Mutating a minibinder against an Hsp90 activator homologue domain

The binder covers a largely hydrophobic surface of helices, strands and loops, with charged side chains among the aromatic and aliphatic ones. This surface belongs to the target, Activator of Hsp90 ATPase homologue 1/2-like C-terminal domain-containing protein. All structures and binding changes here are computed, not measured.

Target sequence: MENLVYEVEIEAPIEKVWELLWNNKTYNAWTKFFAPDSSMRTDWQIGGKTYFLDGEGNGMVSTIEELKKPEILIFKHLGMIKDGKEDLESEEVKGWSGSLEKYFLSQYDNVTTLKVELATLPEYMGMLKSGFVQGFDVIKKLAEEK

Starting binder, 68 residues: VNEELLEKLRRYLKYFDSKEQFIEFLRQFYEAYLKVGPKDPMAVLISSSFGPYSSEEFLEEIERLERE

Co-folded model of the target and the binder:
């Protein structure tokens, strides 16, 4: 596992950047570079349930490890969901369960820094980096519009 | 030849700015998946969208999409 770190500077208020990242209306606009019909369902509770889903309701089961709106959101990935069935304990899932995906926002003056950190395998690093580069560019463009 | 898979790929193409961008995404994903499988949490969501097709089926339909 290797650590992916990527950040961008956005000339917009931190609250606007946070909303664009996590609002259902804008979520797919930046996440489509990872999964074309992706969505997120969450109860917004530390220790609660968060689902990262495709258009068929399959995907990833996670929990919020840390939440300090609008500065910090850390997901802990727990397992898979397929055909309504959660798998949190198979040997396949155990290979990556507990992995963190971390988002950090900070604002100085009129500029928000958006940073992502996560662990991934070297084989996926290029694709994931490309997805964040393209996805955060969409966030930047949307946030900087009037 | 898998028409169901090809139609699924056509449906997903609309989420990308260009066909070249989408084809590159598919090839990068598939090359990583062949080497390490779904042993990465980010690959879980992607593989649920494009599985359970065989590697030969997937590559054939990518090439057909590219030629359209």
């Amino acid at each position: 596992m290797e650590n992916l770190v990527y950040e961008v500077e956005i000339e917009a208020p931190i609250e606007k950047v946070w909303e664009l990242l996590w609002n259902n209306k804008t979520y797919n606009a930046w996440t489509k570079f990872f999964a074309p019909d992706s969505s997120m369902r969450t109860d917004w509770q530390i220790g609660g349930k968060t689902y990262f889903l495709d258009g068929e309701g399959n995907g990833m089961v996670s929990t919020i490890e840390e939440l300090k709106k609008p500065e910090i959101l850390i997901f802990k990935h727990l397992g898979m969901i397929k055909d309504g069935k959660e798998d949190l304990e198979s040997e396949e899932v155990k290979g990556w369960s507990g992995s963190l995906e971390k988002y950090f926002l900070s604002q100085y003056d009129n500029v928000t820094t958006l940073k992502v950190e996560l662990a991934t395998l070297p084989e996926y690093m290029g694709m994931l980096k490309s997805g964040f580069v393209q996805g955060f560019d969409v966030i930047k463009k949307l946030a900087e519009e009037k | 030849v898998n028409e169901e898979l090809l139609e699924k790929l056509r449906r997903y193409l609309k989420y990308f700015d260009s066909k070249e961008q989408f084809i590159e995404f598919l090839r990068q994903f598939y090359e990583a998946y062949l080497k390490v499988g779904p042993k990465d949490p980010m690959a879980v969501l992607i593989s649920s969208s494009f599985g359970p097709y065989s590697s030969e089926e997937f590559l054939e339909e990518i090439e057909r999409l590219e030629r359209e």

Initially, binder helix 1 lies against target Pro36 and Asp37, helix 2 runs along target Tyr124 and Met127, and helix 3 reaches target Phe34, Met60 and Trp96. Each variant is made from, and compared with, the best design so far, called the reference. Mutations always refer to the binder, as do residues not marked as the target's.

1. Does Y15F/V36K lose or gain affinity relative to the starting design? It is predicted to lose affinity. Tyr15 originally rests against target Pro36 and Asp37, and Val36 against target Leu121, Glu123 and Tyr124. The variant cannot be placed reliably, so its contacts are unknown. Either the missing hydroxyl or a charge at a partly nonpolar site could be responsible.

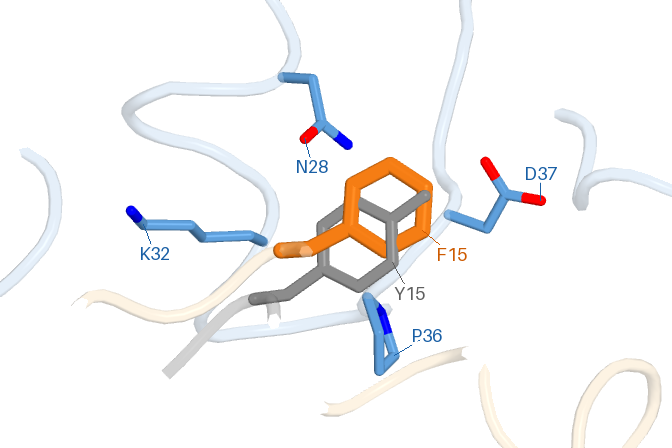
Y15F, with the old side chain gray, the new one orange, and target Asn28, Lys32, Pro36 and Asp37 blue. Here and below, any dashes link polar atoms that lie close in one sampled model; a bond that most other predictions lack is treated as absent in the text.

2. Is Q21E/F25Y/Y33F a stronger binder than the reference? No, it is modelled as about equivalent, and the reference stays. In helix 2, Glu21 gives up glutamine's hydrogen bond to target Gln134. Tyr25 still packs against target Phe34, now hydrogen-bonding to its backbone and reaching target Phe33 and Met127. Position 33 only grazes target Tyr124 either way. Gains and losses may cancel.

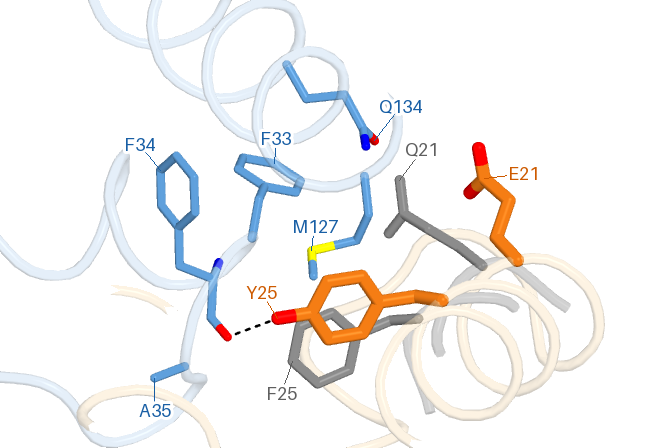
F25Y and Q21E with target Phe33, Phe34, Met127 and Gln134.

3. Is Y15K/I46L/S48Q a gain, a loss or a wash? A predicted gain, making it the new reference. Lys15 keeps tyrosine's packing and adds a salt bridge to target Asp37, a hydrogen bond to target Asn28 and a backbone hydrogen bond to target Lys32. In helix 3, Leu46 trades target Phe34 and Met127 for target Ala35, while position 48 moves its hydrogen bond from target Asp54 to the backbone of target Gly59. Charge pairing plausibly helps, though its contribution is not isolated.

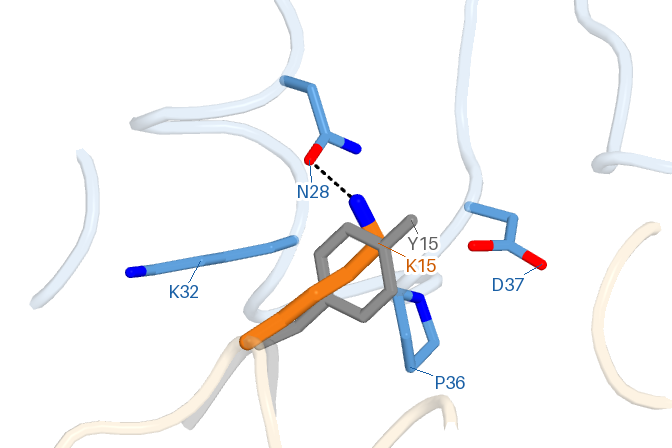
Y15K with target Asn28, Lys32, Pro36 and Asp37.

4. Does F25L/F29W leave affinity unchanged? No, predicted affinity increases, and both mutations are carried forward. Leu25 retains contact with target Phe33, Phe34 and Pro36 and adds target Met127. Trp29 also leans on that methionine but lacks phenylalanine's contact with target Tyr124. The positions are one helical turn apart, so shrinking one may make room for enlarging the other.

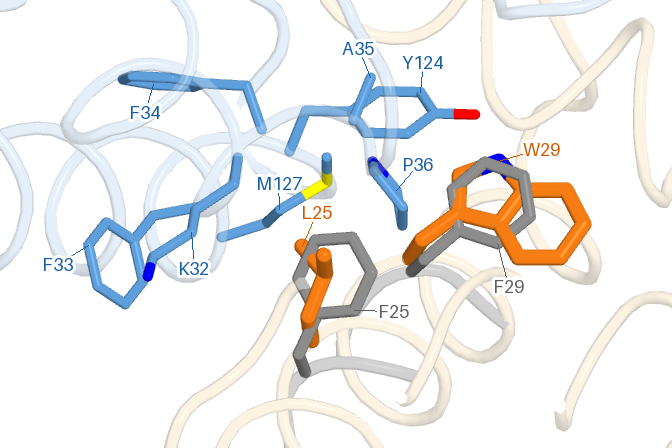
F25L and F29W with target Phe33, Phe34, Pro36, Tyr124 and Met127.

5. Is K15T/F22Q/L25F a stronger or weaker binder than the reference? Much weaker, by prediction. Thr15 touches target Lys32 and Phe33 but forfeits the salt bridge to target Asp37. Gln22 loses phenylalanine's hold on target Pro36, and Phe25 only brushes target Phe33 and Met127, where leucine packs well. Losing charge pairing and nonpolar packing together probably explains the drop.

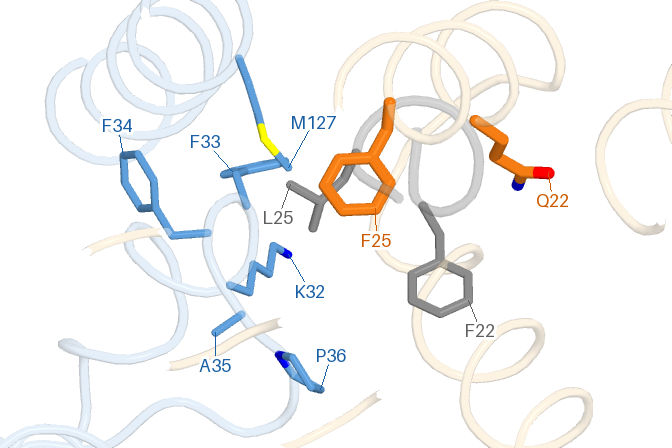
L25F and F22Q with target Phe33, Phe34, Pro36 and Met127.

6. Does F16L/L46M bring about stronger binding? No, modelled binding weakens. Leu16, in the loop after helix 1, meets target Lys32, Phe33 and Pro36 just as phenylalanine does. Met46 keeps target Ala35 but loses target Pro36, and the backbone hydrogen bond from Lys15 to target Lys32 disappears. An aromatic ring at 16 may fill the site better, but either mutation could bear the cost.

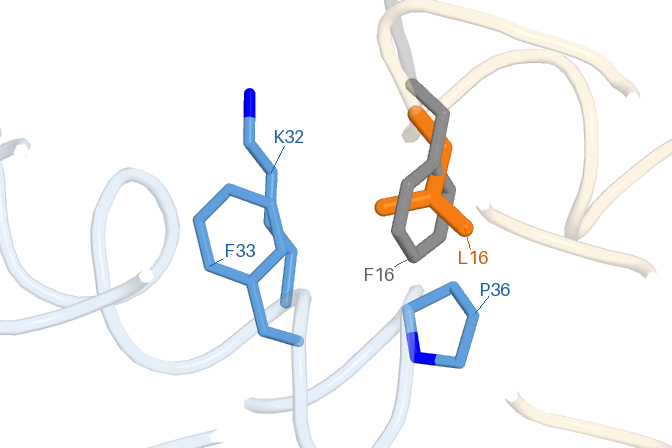
F16L with target Lys32, Phe33 and Pro36.

7. Does M42A/L46G gain or lose affinity? It suffers a large predicted loss. Met42 extends from helix 3 to target Phe34, Glu101, Leu118 and Leu128, whereas alanine meets target Tyr124 and Leu128. Gly46 retains none of leucine's packing against target Ala35 and Pro36. The truncations probably leave hydrophobic space unfilled, and glycine may also loosen the helix.

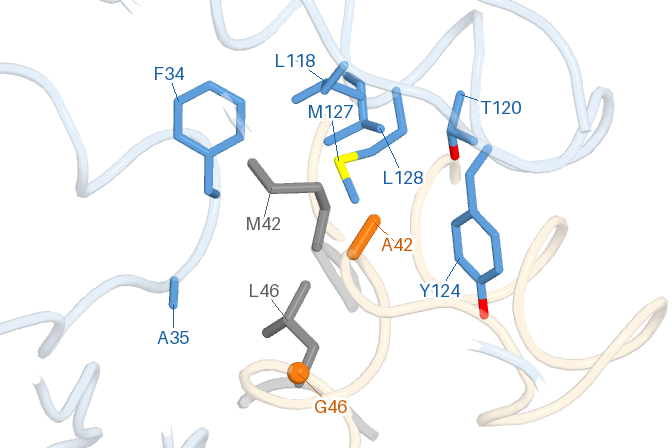
M42A and L46G with target Phe34, Ala35, Leu118 and Leu128.

8. Is K8A/L25F/A43G a stronger binder than the reference? No, it is expected to be far weaker. In the reference, Lys8 hardly reaches target Glu56, Leu25 nestles among target Phe33, Phe34, Pro36 and Met127, and Ala43 sits against target Tyr124. No dependable bound arrangement emerges for the variant. Crowding at 25 and a more flexible helix 3 are possible causes.

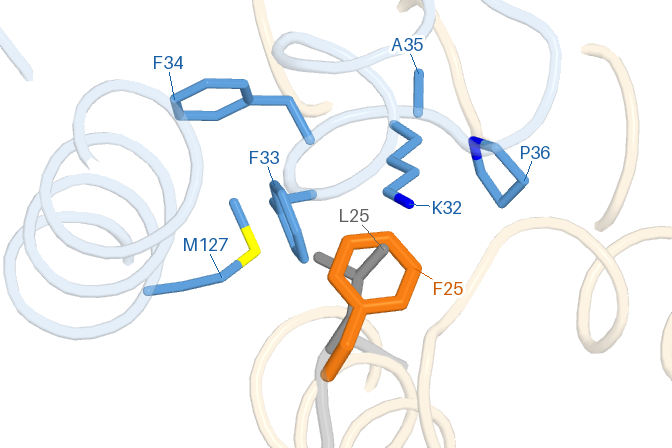
L25F with target Phe33, Phe34, Pro36 and Met127.

9. What about F22Q/Y33S/L45Q: gain, loss or wash? A large computed loss. Leu45 ordinarily lies among target Ala35, Ser38, Phe52, Leu53, Asp54 and Gly59, while Phe22 covers target Pro36 and Tyr33 skims target Tyr124. The variant's placement is too uncertain to assign contacts. Burying a polar amide at 45 may be costly, and removing two aromatic rings could also unsettle the binder's fold.

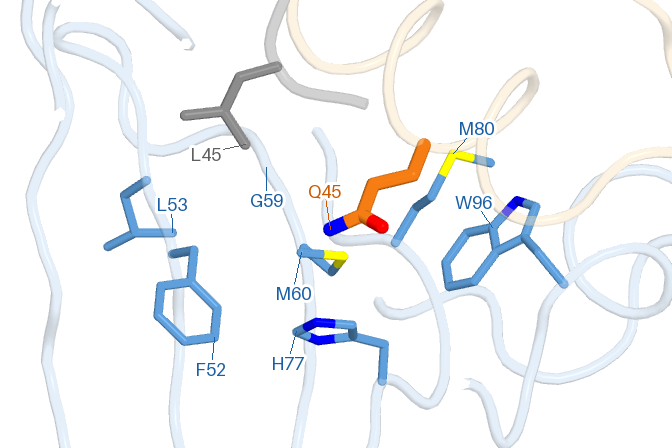
L45Q, overlaid on the earlier design's pose, with target Phe52, Leu53, Gly59 and Met60.

10. Does V1M/K39G/V44I leave affinity where it is? No, computed affinity rises, and this becomes the reference. Position 1 has no lasting target contact, and loop position 39 stays at the fringe of target Trp96 and Leu121. Ile44 keeps valine's packing against target Met80 and Trp96 but leaves target Gly59 and Met60, the latter now met by Pro41. Isoleucine may fit better, or glycine may ease the turn, but the contacts offer no clear explanation.

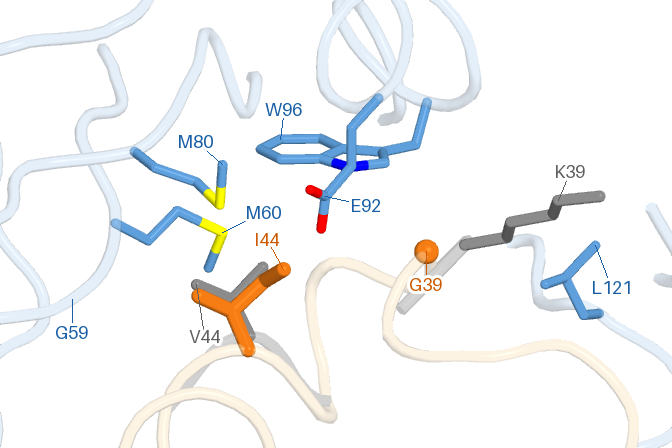
V44I and K39G with target Met60, Met80, Trp96 and Leu121.

11. Is L13A/L34E stronger or weaker than the reference? It is predicted to bind more strongly, and both mutations are kept. Neither position 13 in helix 1 nor position 34 in helix 2 steadily touches the target, before or after. Elsewhere, Asp40 loses its hydrogen bond to the backbone of target Leu121, and Leu46 leaves target Pro36. These contacts do not explain the gain, which may arise within the binder itself.

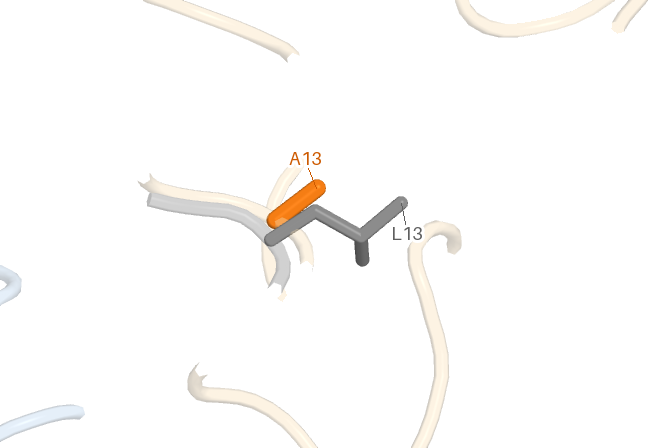
L13A, with no target residue near enough to be drawn.

12. Does L25F/W29F/D40H produce tighter binding? No, predicted binding weakens sharply. Phe25 keeps target Met127 but loses target Phe33 and Phe34, while Phe29 regains target Tyr124. In the loop before helix 3, His40 packs against target Thr120, Tyr124 and Leu128 without aspartate's hydrogen bond to that threonine. Undoing an earlier favorable pair and losing this bond may both contribute.

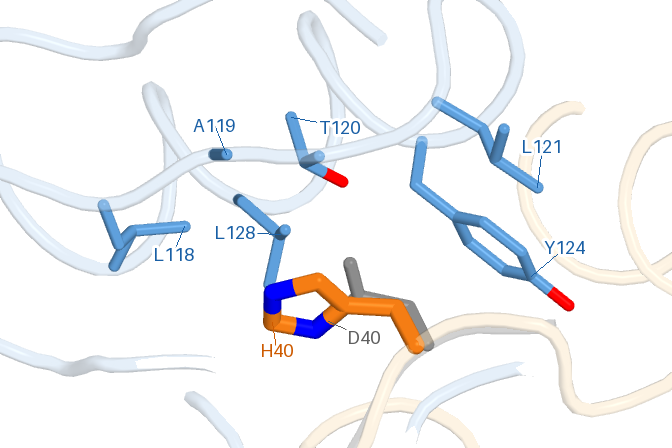
D40H with target Thr120, Tyr124 and Leu128.

13. Does A32R/I44E lose or gain affinity against the reference? It is modelled to lose a great deal. Ala32 normally sits close against target Glu123 and Tyr124, and Ile44 against target Met80 and Trp96. The variant yields no trustworthy complex. A carboxylate is probably ill suited to those nonpolar neighbors of 44, and arginine may be too bulky at 32 despite the nearby negative charge.

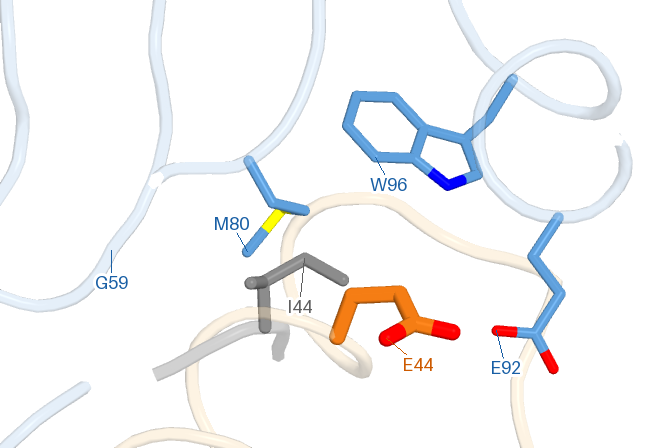
I44E with target Gly59, Met80, Glu92 and Trp96.

14. Is V36M/A43M a stronger binder? No, it is computed to be much weaker. Met36 holds target Tyr124 but loses valine's contacts with target Leu121 and Glu123. Met43 touches target Tyr124 and Met127, as alanine does. Farther away, Phe16 and Phe22 leave target Pro36, and Leu25 leaves target Phe34, suggesting that the longer side chains shift the binder out of position.

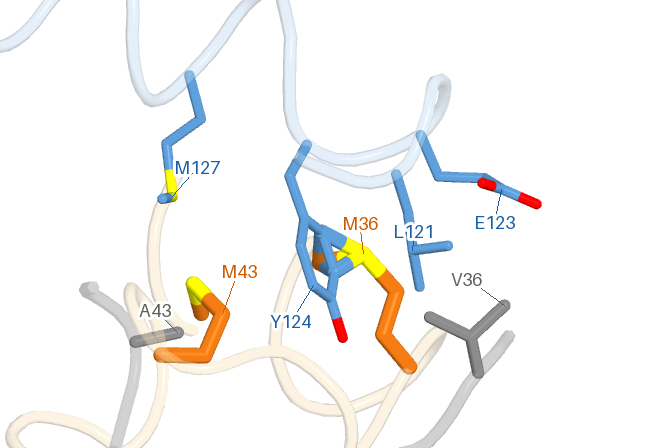
V36M and A43M with target Leu121, Glu123, Tyr124 and Met127.

15. Does Q21E/S47N amount to a gain, a loss or a wash? A predicted wash, so the reference stands. Gln21 packs against target Phe33, whereas Glu21 makes only glancing contact with target Phe33 and Gln134. Position 47 scarcely meets target Tyr124 as either serine or asparagine. Both sites seem peripheral enough to accept these polar swaps.

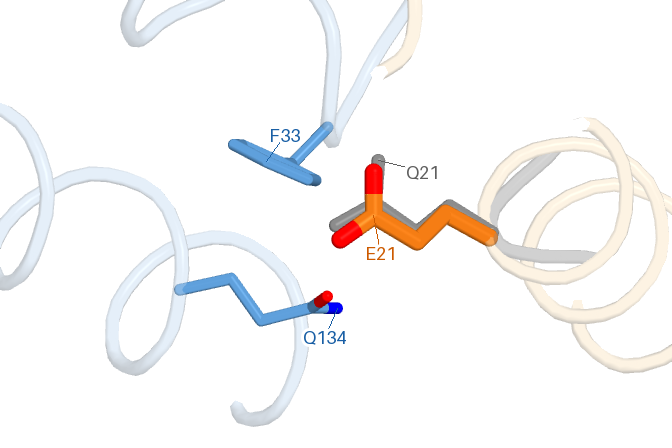
Q21E with target Phe33 and Gln134.

16. Does F16S/I44Y leave affinity intact? No, expected affinity drops steeply. Ser16 only grazes target Pro36, giving up the ring's packing there and against target Lys32 and Phe33. Tyr44 keeps target Met80 but exchanges target Trp96 for target Met60. New salt bridges, from Arg11 to target Glu56 and from Asp17 to target Lys32, apparently cannot make up for the disrupted packing.

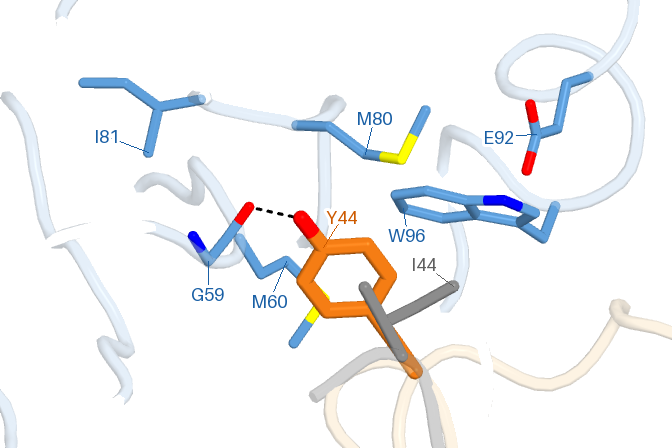
I44Y with target Met60, Met80 and Trp96.

17. Is A32I/D40E a stronger or weaker binder than the reference? Far weaker, according to the prediction. Ile32 keeps target Glu123 and Tyr124 and adds target Met127. Glu40 preserves the hydrogen bond to target Thr120 and adds packing against target Leu128. However, Leu25 and Gln28 both lose target Met127, and Leu25 also loses target Phe34. The extra bulk may lever helix 2 away, so new local contacts need not mean a better fit.

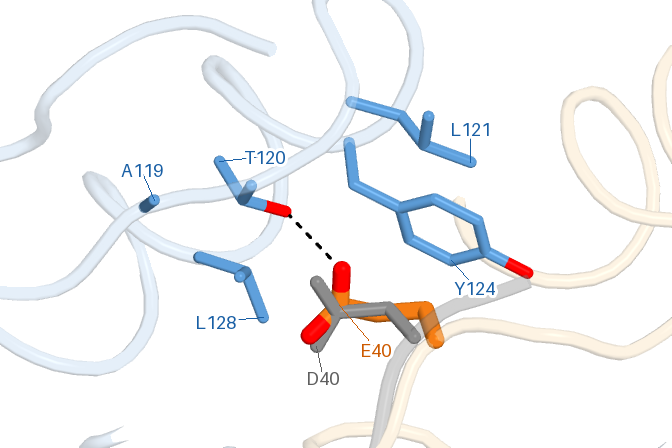
D40E with target Thr120, Tyr124 and Leu128.

The best design is variant 11, which is predicted to bind far better than the start and has a confidently modelled interface. It carries V1M/L13A/Y15K/F25L/F29W/L34E/K39G/V44I/I46L/S48Q, accumulated from variants 3, 4, 10 and 11.

Final sequence: MNEELLEKLRRYAKKFDSKEQFIELLRQWYEAYEKVGPGDPMAILLSQSFGPYSSEEFLEEIERLERE

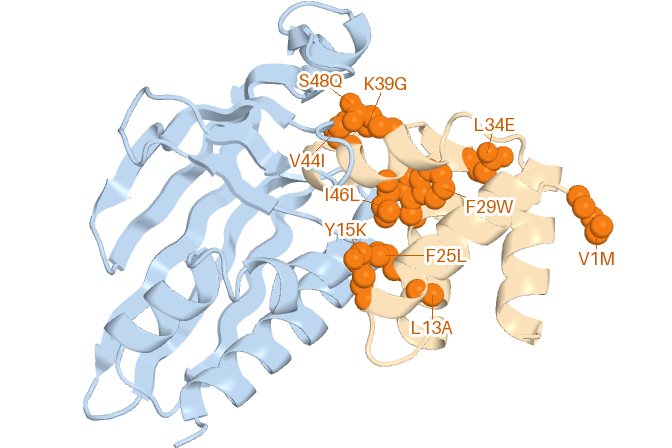
The whole final complex, with the target pale blue, the binder pale orange and side chains that differ from the start as orange spheres.

What does this target want from a binder? Because mutations come in groups, preferences at single positions remain inferences. The predictions favor a nonpolar face on helix 3: Pro41 against target Met60, His77 and Trp96, a long Met42 reaching target Leu118 and Leu128, a branched Ile44 against target Met80 and Trp96, and leucines at 45 and 46 around target Ala35. On helix 2, they favor Leu25 paired with Trp29 over target Met127. Around target Pro36 they favor aromatic Phe16 and Phe22, with a positive Lys15 beside target Asp37.

Near target Tyr124, the predictions favor compact side chains: Ala32, Val36, Ala43 and Asp40, the last hydrogen-bonded to target Thr120. Positions 21 and 47 appear to tolerate modest polar changes. Predicted binding suffers in variants that add bulk around target Tyr124, restore phenylalanine at 25, strip the side chains from 42 and 46, or put polar or charged groups in place of the hydrophobic contacts at 16, 22, 36, 44 and 45.